# Fitting a nanobody to holo-[acyl-carrier-protein] synthase

This site posed a mixed chemical problem: greasy phenylalanine and isoleucine side chains lay among arginines, lysines and acids. A binder had to cover the oily patches without burying charged groups that had no partner. The target was holo-[acyl-carrier-protein] synthase from a Gammaproteobacteria bacterium, and the binder was a 118-residue nanobody. All structures and outcomes here came from prediction, and none from experiment.

Target sequence: MKILGTGIDIVEISRIAKSYERFSENFASKILHDDELIELKNSIDKVSFLAKRFAVKEAFSKALGTGIRDNVHWCKMYVRHDEKGKPILKFTDEFAQEILAEKLDVHISISDEKKYVVAQALIIEKAT

Starting nanobody: QVQLQESGGGLVQPGGSLRLSCAASGSVSSILGMGWYRQVPGKERELVATIFTDGRIEFADSARGRFTISRGNAKNTVYLQMNNLKPEDTAVYYCWSETIYFHDPETWGQGTQVTVSS

Co-folded model of the target and the binder:
């Protein structure tokens, strides 16, 4: 098992709230995958939803070792939850093929309180 | 990260016009808005105008009616058309951008001097 990178991000929820209030769908569409935009539309707490997605995608970008992963790639990944509620980062389109070809195994964790969201990403090279 | 490059400043007589431009490069897909601030020596920077990617525009009271802000066809360039210039418009004009990456505390150009004198 080889660890390729780790990333962590902390997000103040009120800053997400301000950005969403000011920019609305323009802000969300630069962060979210199309499926996540649908989820956002149906979400009761849209600010918390956005904060979690922002934090996860930022943590993953840091784990890749750069801020070079831009918001275009953020729109090609989304979060699902397994039967126990564990968050799982998924990828679509050509980005999914890149993840598979590089044999990346991605693990995420998300935690929040009233004011903050913290997300972590760990990237492992799959064993042969 | 976004990098900003201003141009178009210079010396002009009262009542004249100038057009400033600001070109953005780098992570431009993350930009939510671009605009202009100005600074007179010894004073704080003040907002002049902002244009957002959804087409909304904000103006300071001092700029309203004389200045126009627009985006170029290439989308990553913003123009400030300044008409009927007055000596009090003399300042360094800074391009500024807002992105989804609010952890970046500042995204400013290097500034371009505008001087209005007779």
């Amino acid at each position: 098992m080889k660890i390729l990178g780790t990333g962590i991000d902390i997000v103040e929820i009120s800053r997400i709230a301000k950005s969403y209030e000011r920019f609305s769908e323009n802000f969300a569409s630069k962060i979210l995958h199309d499926d996540e935009l649908i989820e956002l539309k149906n979400s009761i707490d849209k600010v918390s939803f956005l904060a979690k997605r922002f934090a996860v995608k930022e943590a993953f970008s840091k784990a890749l070792g750069t801020g070079i992963r831009d918001n275009v790639h953020w729109c090609k990944m989304y979060v699902r939850h397994d039967e126990k509620g564990k968050p799982i980062l998924k990828f679509t389109d050509e980005f999914a093929q890149e993840i598979l070809a590089e044999k990346l195994d991605v693990h995420i964790s998300i935690s929040d309180e009233k004011k903050y969201v913290v997300a972590q990403a760990l990237i492992i090279e799959k064993a042969t | 990260q976004v990098q900003l490059q201003e141009s178009g400043g210079g010396l002009v007589q009262p009542g004249g016009s100038l057009r400033l431009s600001c070109a953005a490069s780098g992570s431009v897909s993350s930009i939510l808005g671009m605009g202009w601030y100005r600074q007179v020596p010894g004073k704080e920077r003040e907002l002049v105008a902002t244009i957002f990617t959804d087409g909304r525009i904000e103006f300071a009271d001092s700029a309203r009616g004389r200045f126009t802000i627009s985006r170029g066809n290439a989308k990553n360039t913003v123009y400030l058309q300044m008409n009927n210039l007055k000596p009090e418009d003399t300042a360094v004009y800074y391009c500024w951008s807002e992105t989804i990456y609010f952890h970046d505390p500042e995204t400013w150009g290097q500034g371009t001097q505008v001087t209005v004198s007779s």

Numbering runs sequentially along each chain, with no antibody scheme. Every swap was in the nanobody and was compared with the parent, meaning the best design up to that point.

## CDR2 and the surface around target F23

The first trial, R56->W, was expected to hurt. In CDR2, R56 had hydrogen-bonded to the backbone of target R22, whereas the tryptophan variant could not be placed reliably on the target. A rigid, bulky ring may have suited this polar edge poorly, but that was only an inference.

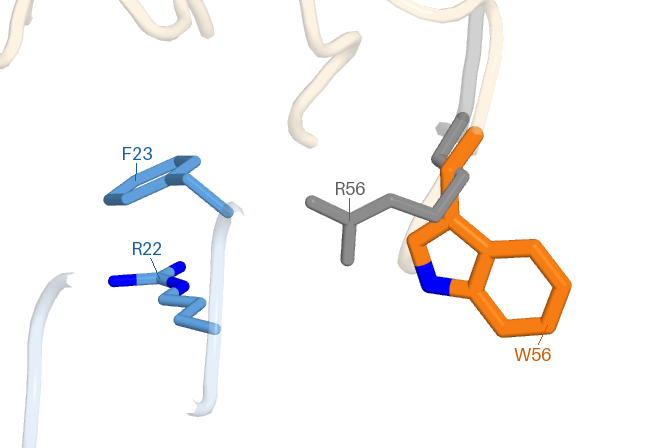
R56->W near target R22 and F23, with the old side chain in gray, the new one in orange and target residues in blue. These views use one predicted model apiece and draw its polar contacts as dashes; some don't hold up in repeat predictions, and the text doesn't count them.

G33->A, in CDR1, was expected to help, and it became the parent. Glycine had made no consistent contact, while alanine grazed target F23, and binder F102 gained contact with target V11. The methyl group may have filled a small gap or steadied the loop, since alanine allows fewer backbone shapes than glycine.

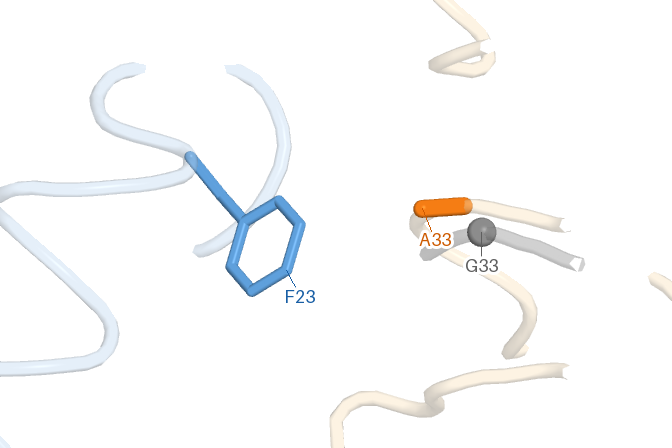
G33->A beside target F23.

With F52->Q, the design was again expected to improve, and the swap was carried forward. This CDR2 phenylalanine had rested against target R22 and F23, and glutamine kept the F23 contact. Binder I31 and L32 gained backbone hydrogen bonds to target K30 and N26, respectively, while binder R56 moved its bond from the backbone of target R22 to that of F23. A slimmer, polar side chain plausibly let the neighboring loops settle more closely.

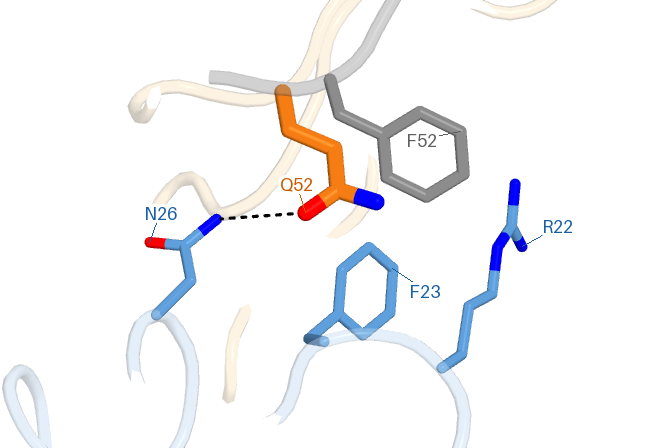
F52->Q with target R22, F23 and N26.

R56->L was expected to make little difference, so the parent stayed. Leucine gave up the hydrogen bond to the target F23 backbone and found no lasting replacement. That bond apparently contributed little, perhaps because water could satisfy such an edge position just as well.

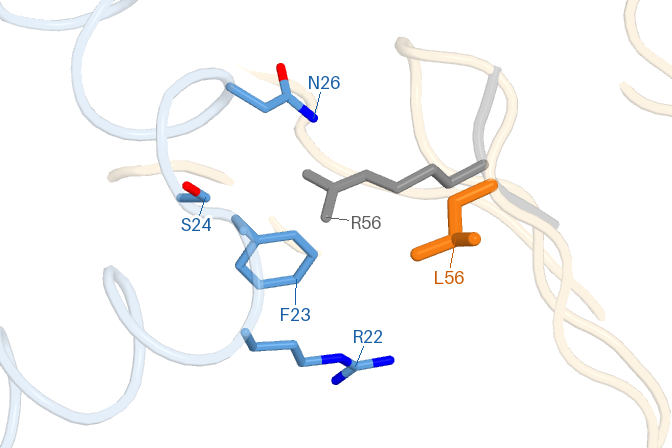
R56->L near target R22, F23, S24 and N26.

## The hydrophobic patch around target F27

The CDR3 swap I100->V was expected neither to help nor to hurt, and it was not kept. Isoleucine had touched target F27, K30, I31 and W74, and the shorter valine retained all but W74. Meanwhile, binder Y101 picked up target R69 and the D70 backbone, and binder H103 met target F54, which may have offset the loss.

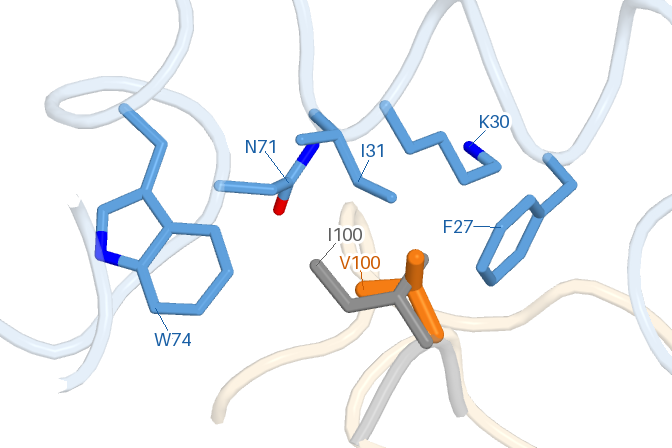
I100->V among target F27, K30, I31, N71 and W74.

L32->W was expected to hurt badly. This CDR1 leucine had nestled among target F23, N26, F27 and K30, with its backbone hydrogen-bonded to N26. With tryptophan, no dependable binding arrangement emerged. The likely explanation was that the indole ring overfilled a space that leucine fitted.

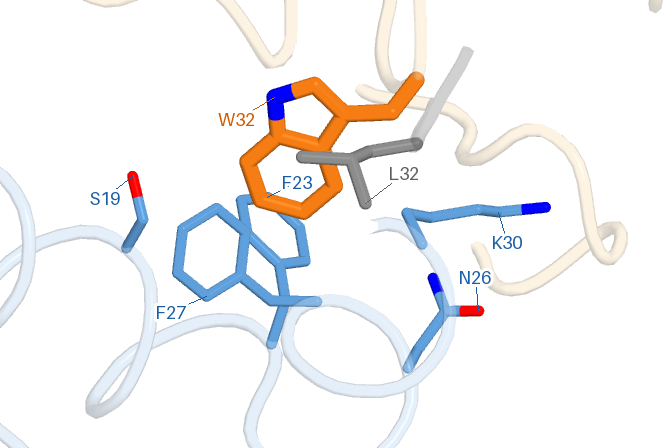
L32->W with target S19, F23, N26, F27 and K30.

F102->V, in CDR3, was expected to help greatly and became the new parent. Phenylalanine had contacted target V11, R15, I16 and F54. Valine kept R15, I16 and F54, released V11 and reached F27. Neighboring binder H103 now lay against target D9 and V11 and took over the backbone hydrogen bond to R15, although binder I31 lost its bond to target K30. The smaller side chain seemed to let the loop seat better, with the histidine covering surface that the ring had occupied.

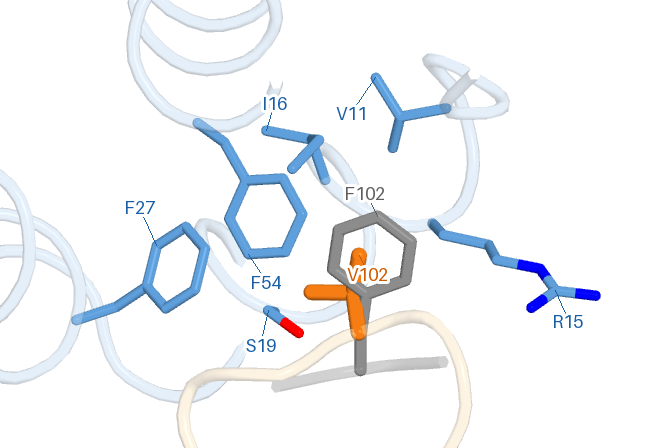
F102->V among target V11, R15, I16, S19, F27 and F54.

Tried on this new parent, I100->V once more left the expected binding about the same and was set aside. Valine again held target F27, K30 and I31 but missed W74. Binder Y101 gained a hydrogen bond to the target R69 backbone, and binder W96 lost touch with target R22. On both parents, isoleucine's extra carbon appeared dispensable.

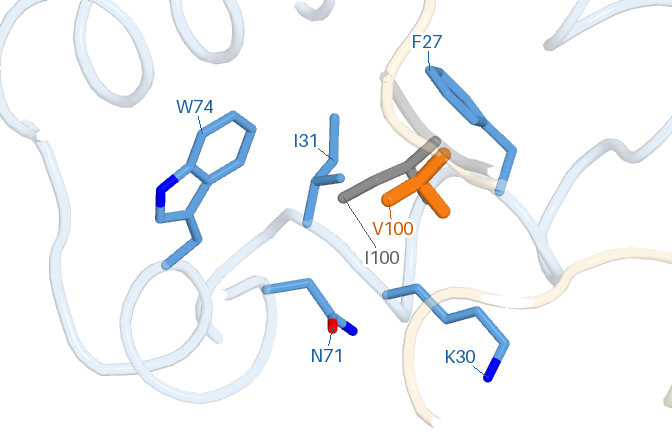
I100->V on the V102 parent, with target F27, K30, I31, N71 and W74.

A large loss in binding was expected from V102->W. Tryptophan touched target V11, R15 and F54 but lacked valine's contacts with I16 and F27. Binder H103 lost its hydrogen bond to target D9, binder Q52 lost one to the target R22 backbone, and binder I100 came away from target I31. Both aromatics at position 102 had now fared much worse than valine, which suggested that large rings propped the loop out of place.

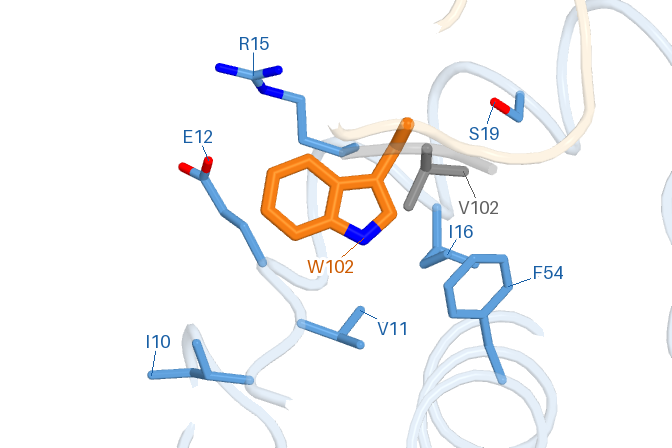
V102->W with target I10, V11, E12, R15, I16, S19 and F54.

## Along target R22 to K30

R56->K was expected to have no real effect and was not adopted. Arginine had been hydrogen-bonding to target S24 and the F23 backbone, while lysine kept the charge but held no stable contact. As with leucine, giving up those bonds appeared to cost little.

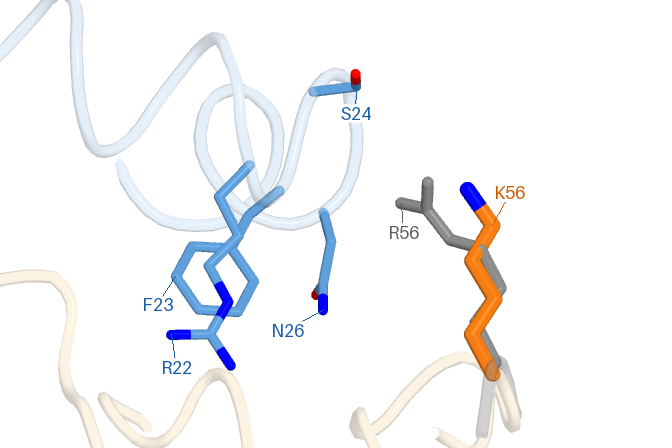
R56->K near target R22, F23, S24 and N26.

L32->S was expected to hurt severely. Serine preserved the backbone hydrogen bond to target N26 and still touched F23, but leucine's side-chain packing with N26, F27 and K30 disappeared. A small hydroxyl probably left too much greasy surface uncovered, and a new bond from binder Y101 to the target R69 backbone did not compensate.

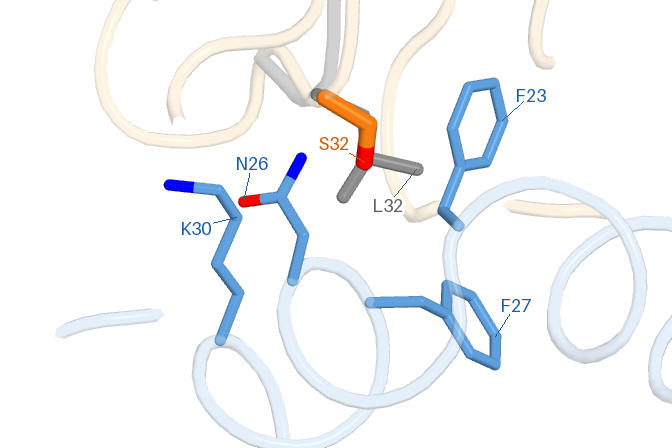
L32->S with target F23, N26, F27 and K30.

For L32->Y, the expected harm was also large. Tyrosine kept the backbone bond to target N26, touched F23, F27 and K30, and added a hydrogen bond to S19. Binder Y101 also bonded to the target R69 backbone. However, target R22 lost its salt bridge with binder E98, its contact with binder W96 and its backbone bond with binder Q52. The longer side chain may have pushed that neighboring cluster apart. Taken together, serine, tyrosine and tryptophan pointed to a space suited to a medium-sized aliphatic residue.

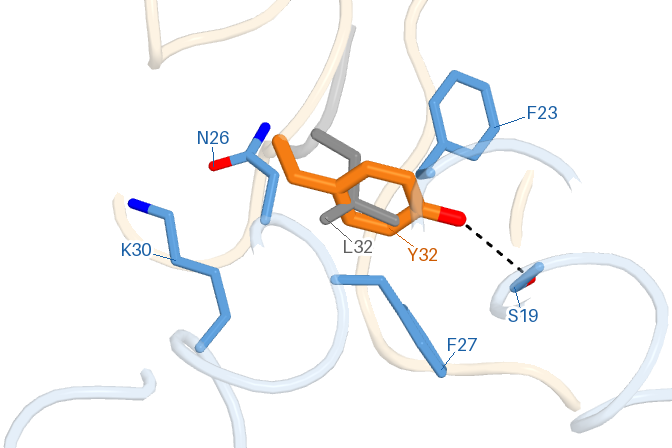
L32->Y with target S19, F23, N26, F27 and K30.

## The rim of the interface

V28->I was expected to be neutral, and the parent remained. Neither side chain at this CDR1 position engaged the target consistently, so the added carbon had nothing there to cover. The bond between binder Y101 and the target R69 backbone appeared again, without evident benefit.

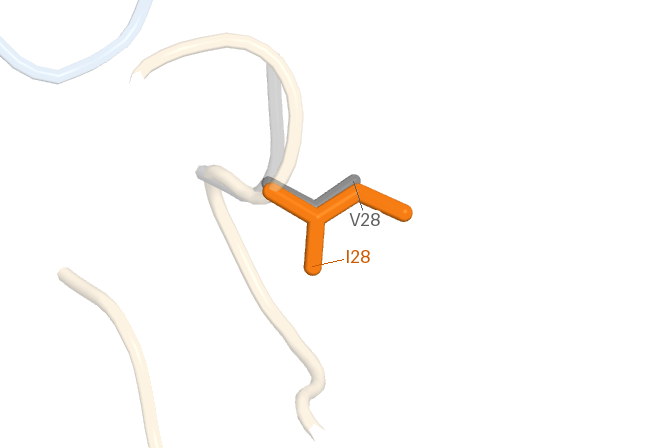
V28->I, with no target residue close enough to be drawn.

Little change was expected from S29->T, also in CDR1, and it was dropped. Threonine kept serine's backbone hydrogen bond to target K30, added bonds to N71 and touched V72, while binder Y101 again reached the target R69 backbone. The extra contacts did not explain the flat result, though hydrogen bonds at an exposed rim often just replace bonds to water.

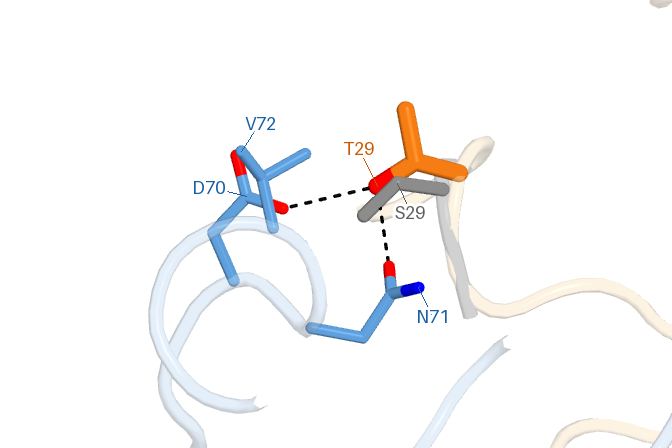
S29->T beside target D70, N71 and V72.

Next door, S30->A was expected to leave binding much as it was, and it was not retained. Serine had only brushed target K30. Alanine made a backbone hydrogen bond to target N71, and binder V102 gained one to target R15. The serine hydroxyl therefore seemed unnecessary.

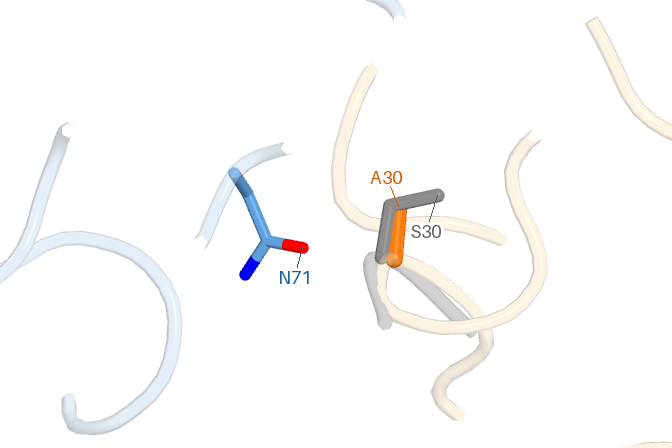
S30->A beside target N71.

D54->N, in CDR2, was expected to bring neither gain nor loss, leaving the parent in place. Both residues merely skimmed target N26. Binder R56 lost its bonds to target F23 and S24, possibly because the aspartate's charge had helped orient it. This fitted the earlier signs that those bonds were optional.

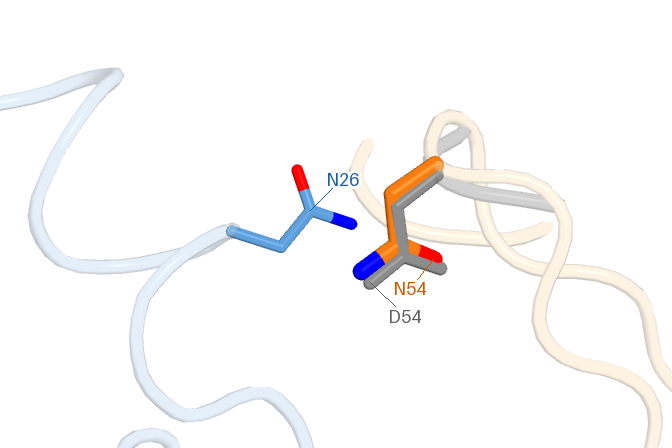
D54->N beside target N26.

The CDR1 swap I31->L was expected to matter little and was not taken forward. Both isomers made only glancing contact with target K30, so moving the branch point presumably changed little that the target could sense.

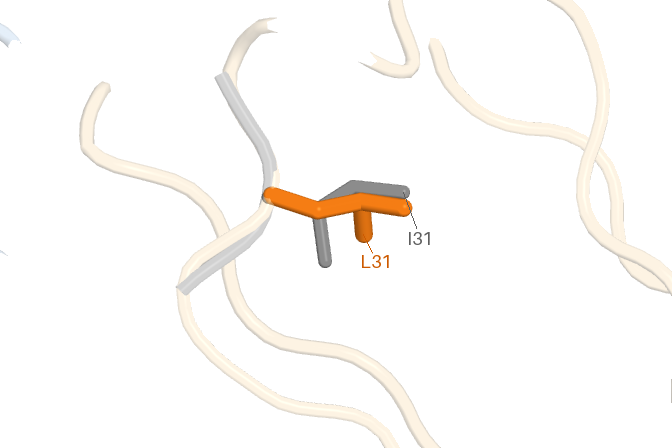
I31->L, with no target residue close enough to be drawn.

Y101->H left the expected binding roughly level, and the parent was kept. This CDR3 tyrosine had leaned on target W74, whereas histidine only lightly touched target F54 and E58. The W74 contact again looked expendable, as it had at position 100.

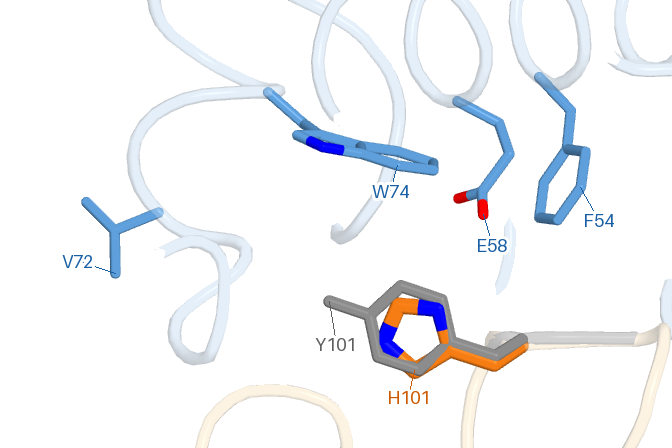
Y101->H with target F54, E58, V72 and W74.

## What the target wants from a binder

The best design overall carried G33->A + F52->Q + F102->V. It was predicted to bind far better than the starting nanobody, with a confidently modelled interface.

Final nanobody: QVQLQESGGGLVQPGGSLRLSCAASGSVSSILAMGWYRQVPGKERELVATIQTDGRIEFADSARGRFTISRGNAKNTVYLQMNNLKPEDTAVYYCWSETIYVHDPETWGQGTQVTVSS

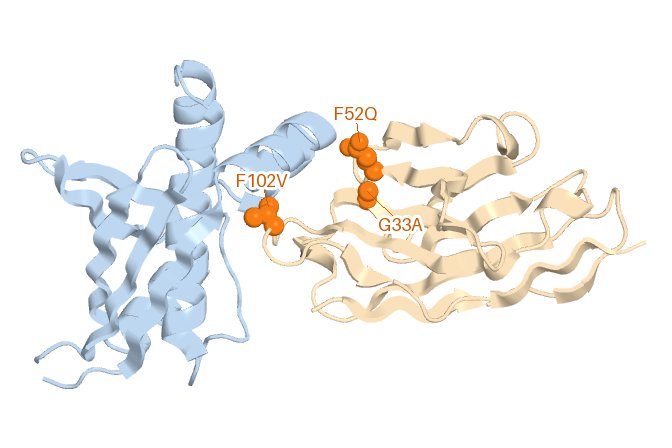
The whole final complex, with the target in pale blue, the binder in pale orange and the side chains that differ from the start as orange spheres.

The predictions favored well-fitted aliphatic side chains at the center. Binder position 32 needed leucine's size and greasiness against target F23, N26, F27 and K30. Position 102 did best with a compact valine against target R15, I16, F27 and F54, while position 100 accepted isoleucine or valine. Beside target F23, alanine was preferred to glycine at 33, and glutamine to phenylalanine at 52.

Polar contacts framed that core. Binder E58 and E98 formed salt bridges with target R22, binder T53 bonded to target N26, and binder H103 bonded to target D9 and R15. These positions were never swapped, so their individual worth remained untested. Conservative swaps at binder positions 28 to 31, 54 and 101 offered no predicted gain, and neither did leucine or lysine at 56.

The predictions argued against aromatic rings at 32 and 102, a small polar residue at 32, and tryptophan at 56. Throughout, they favored a snug fit around target F23 and F27 over added bulk or extra hydrogen bonds at the rim.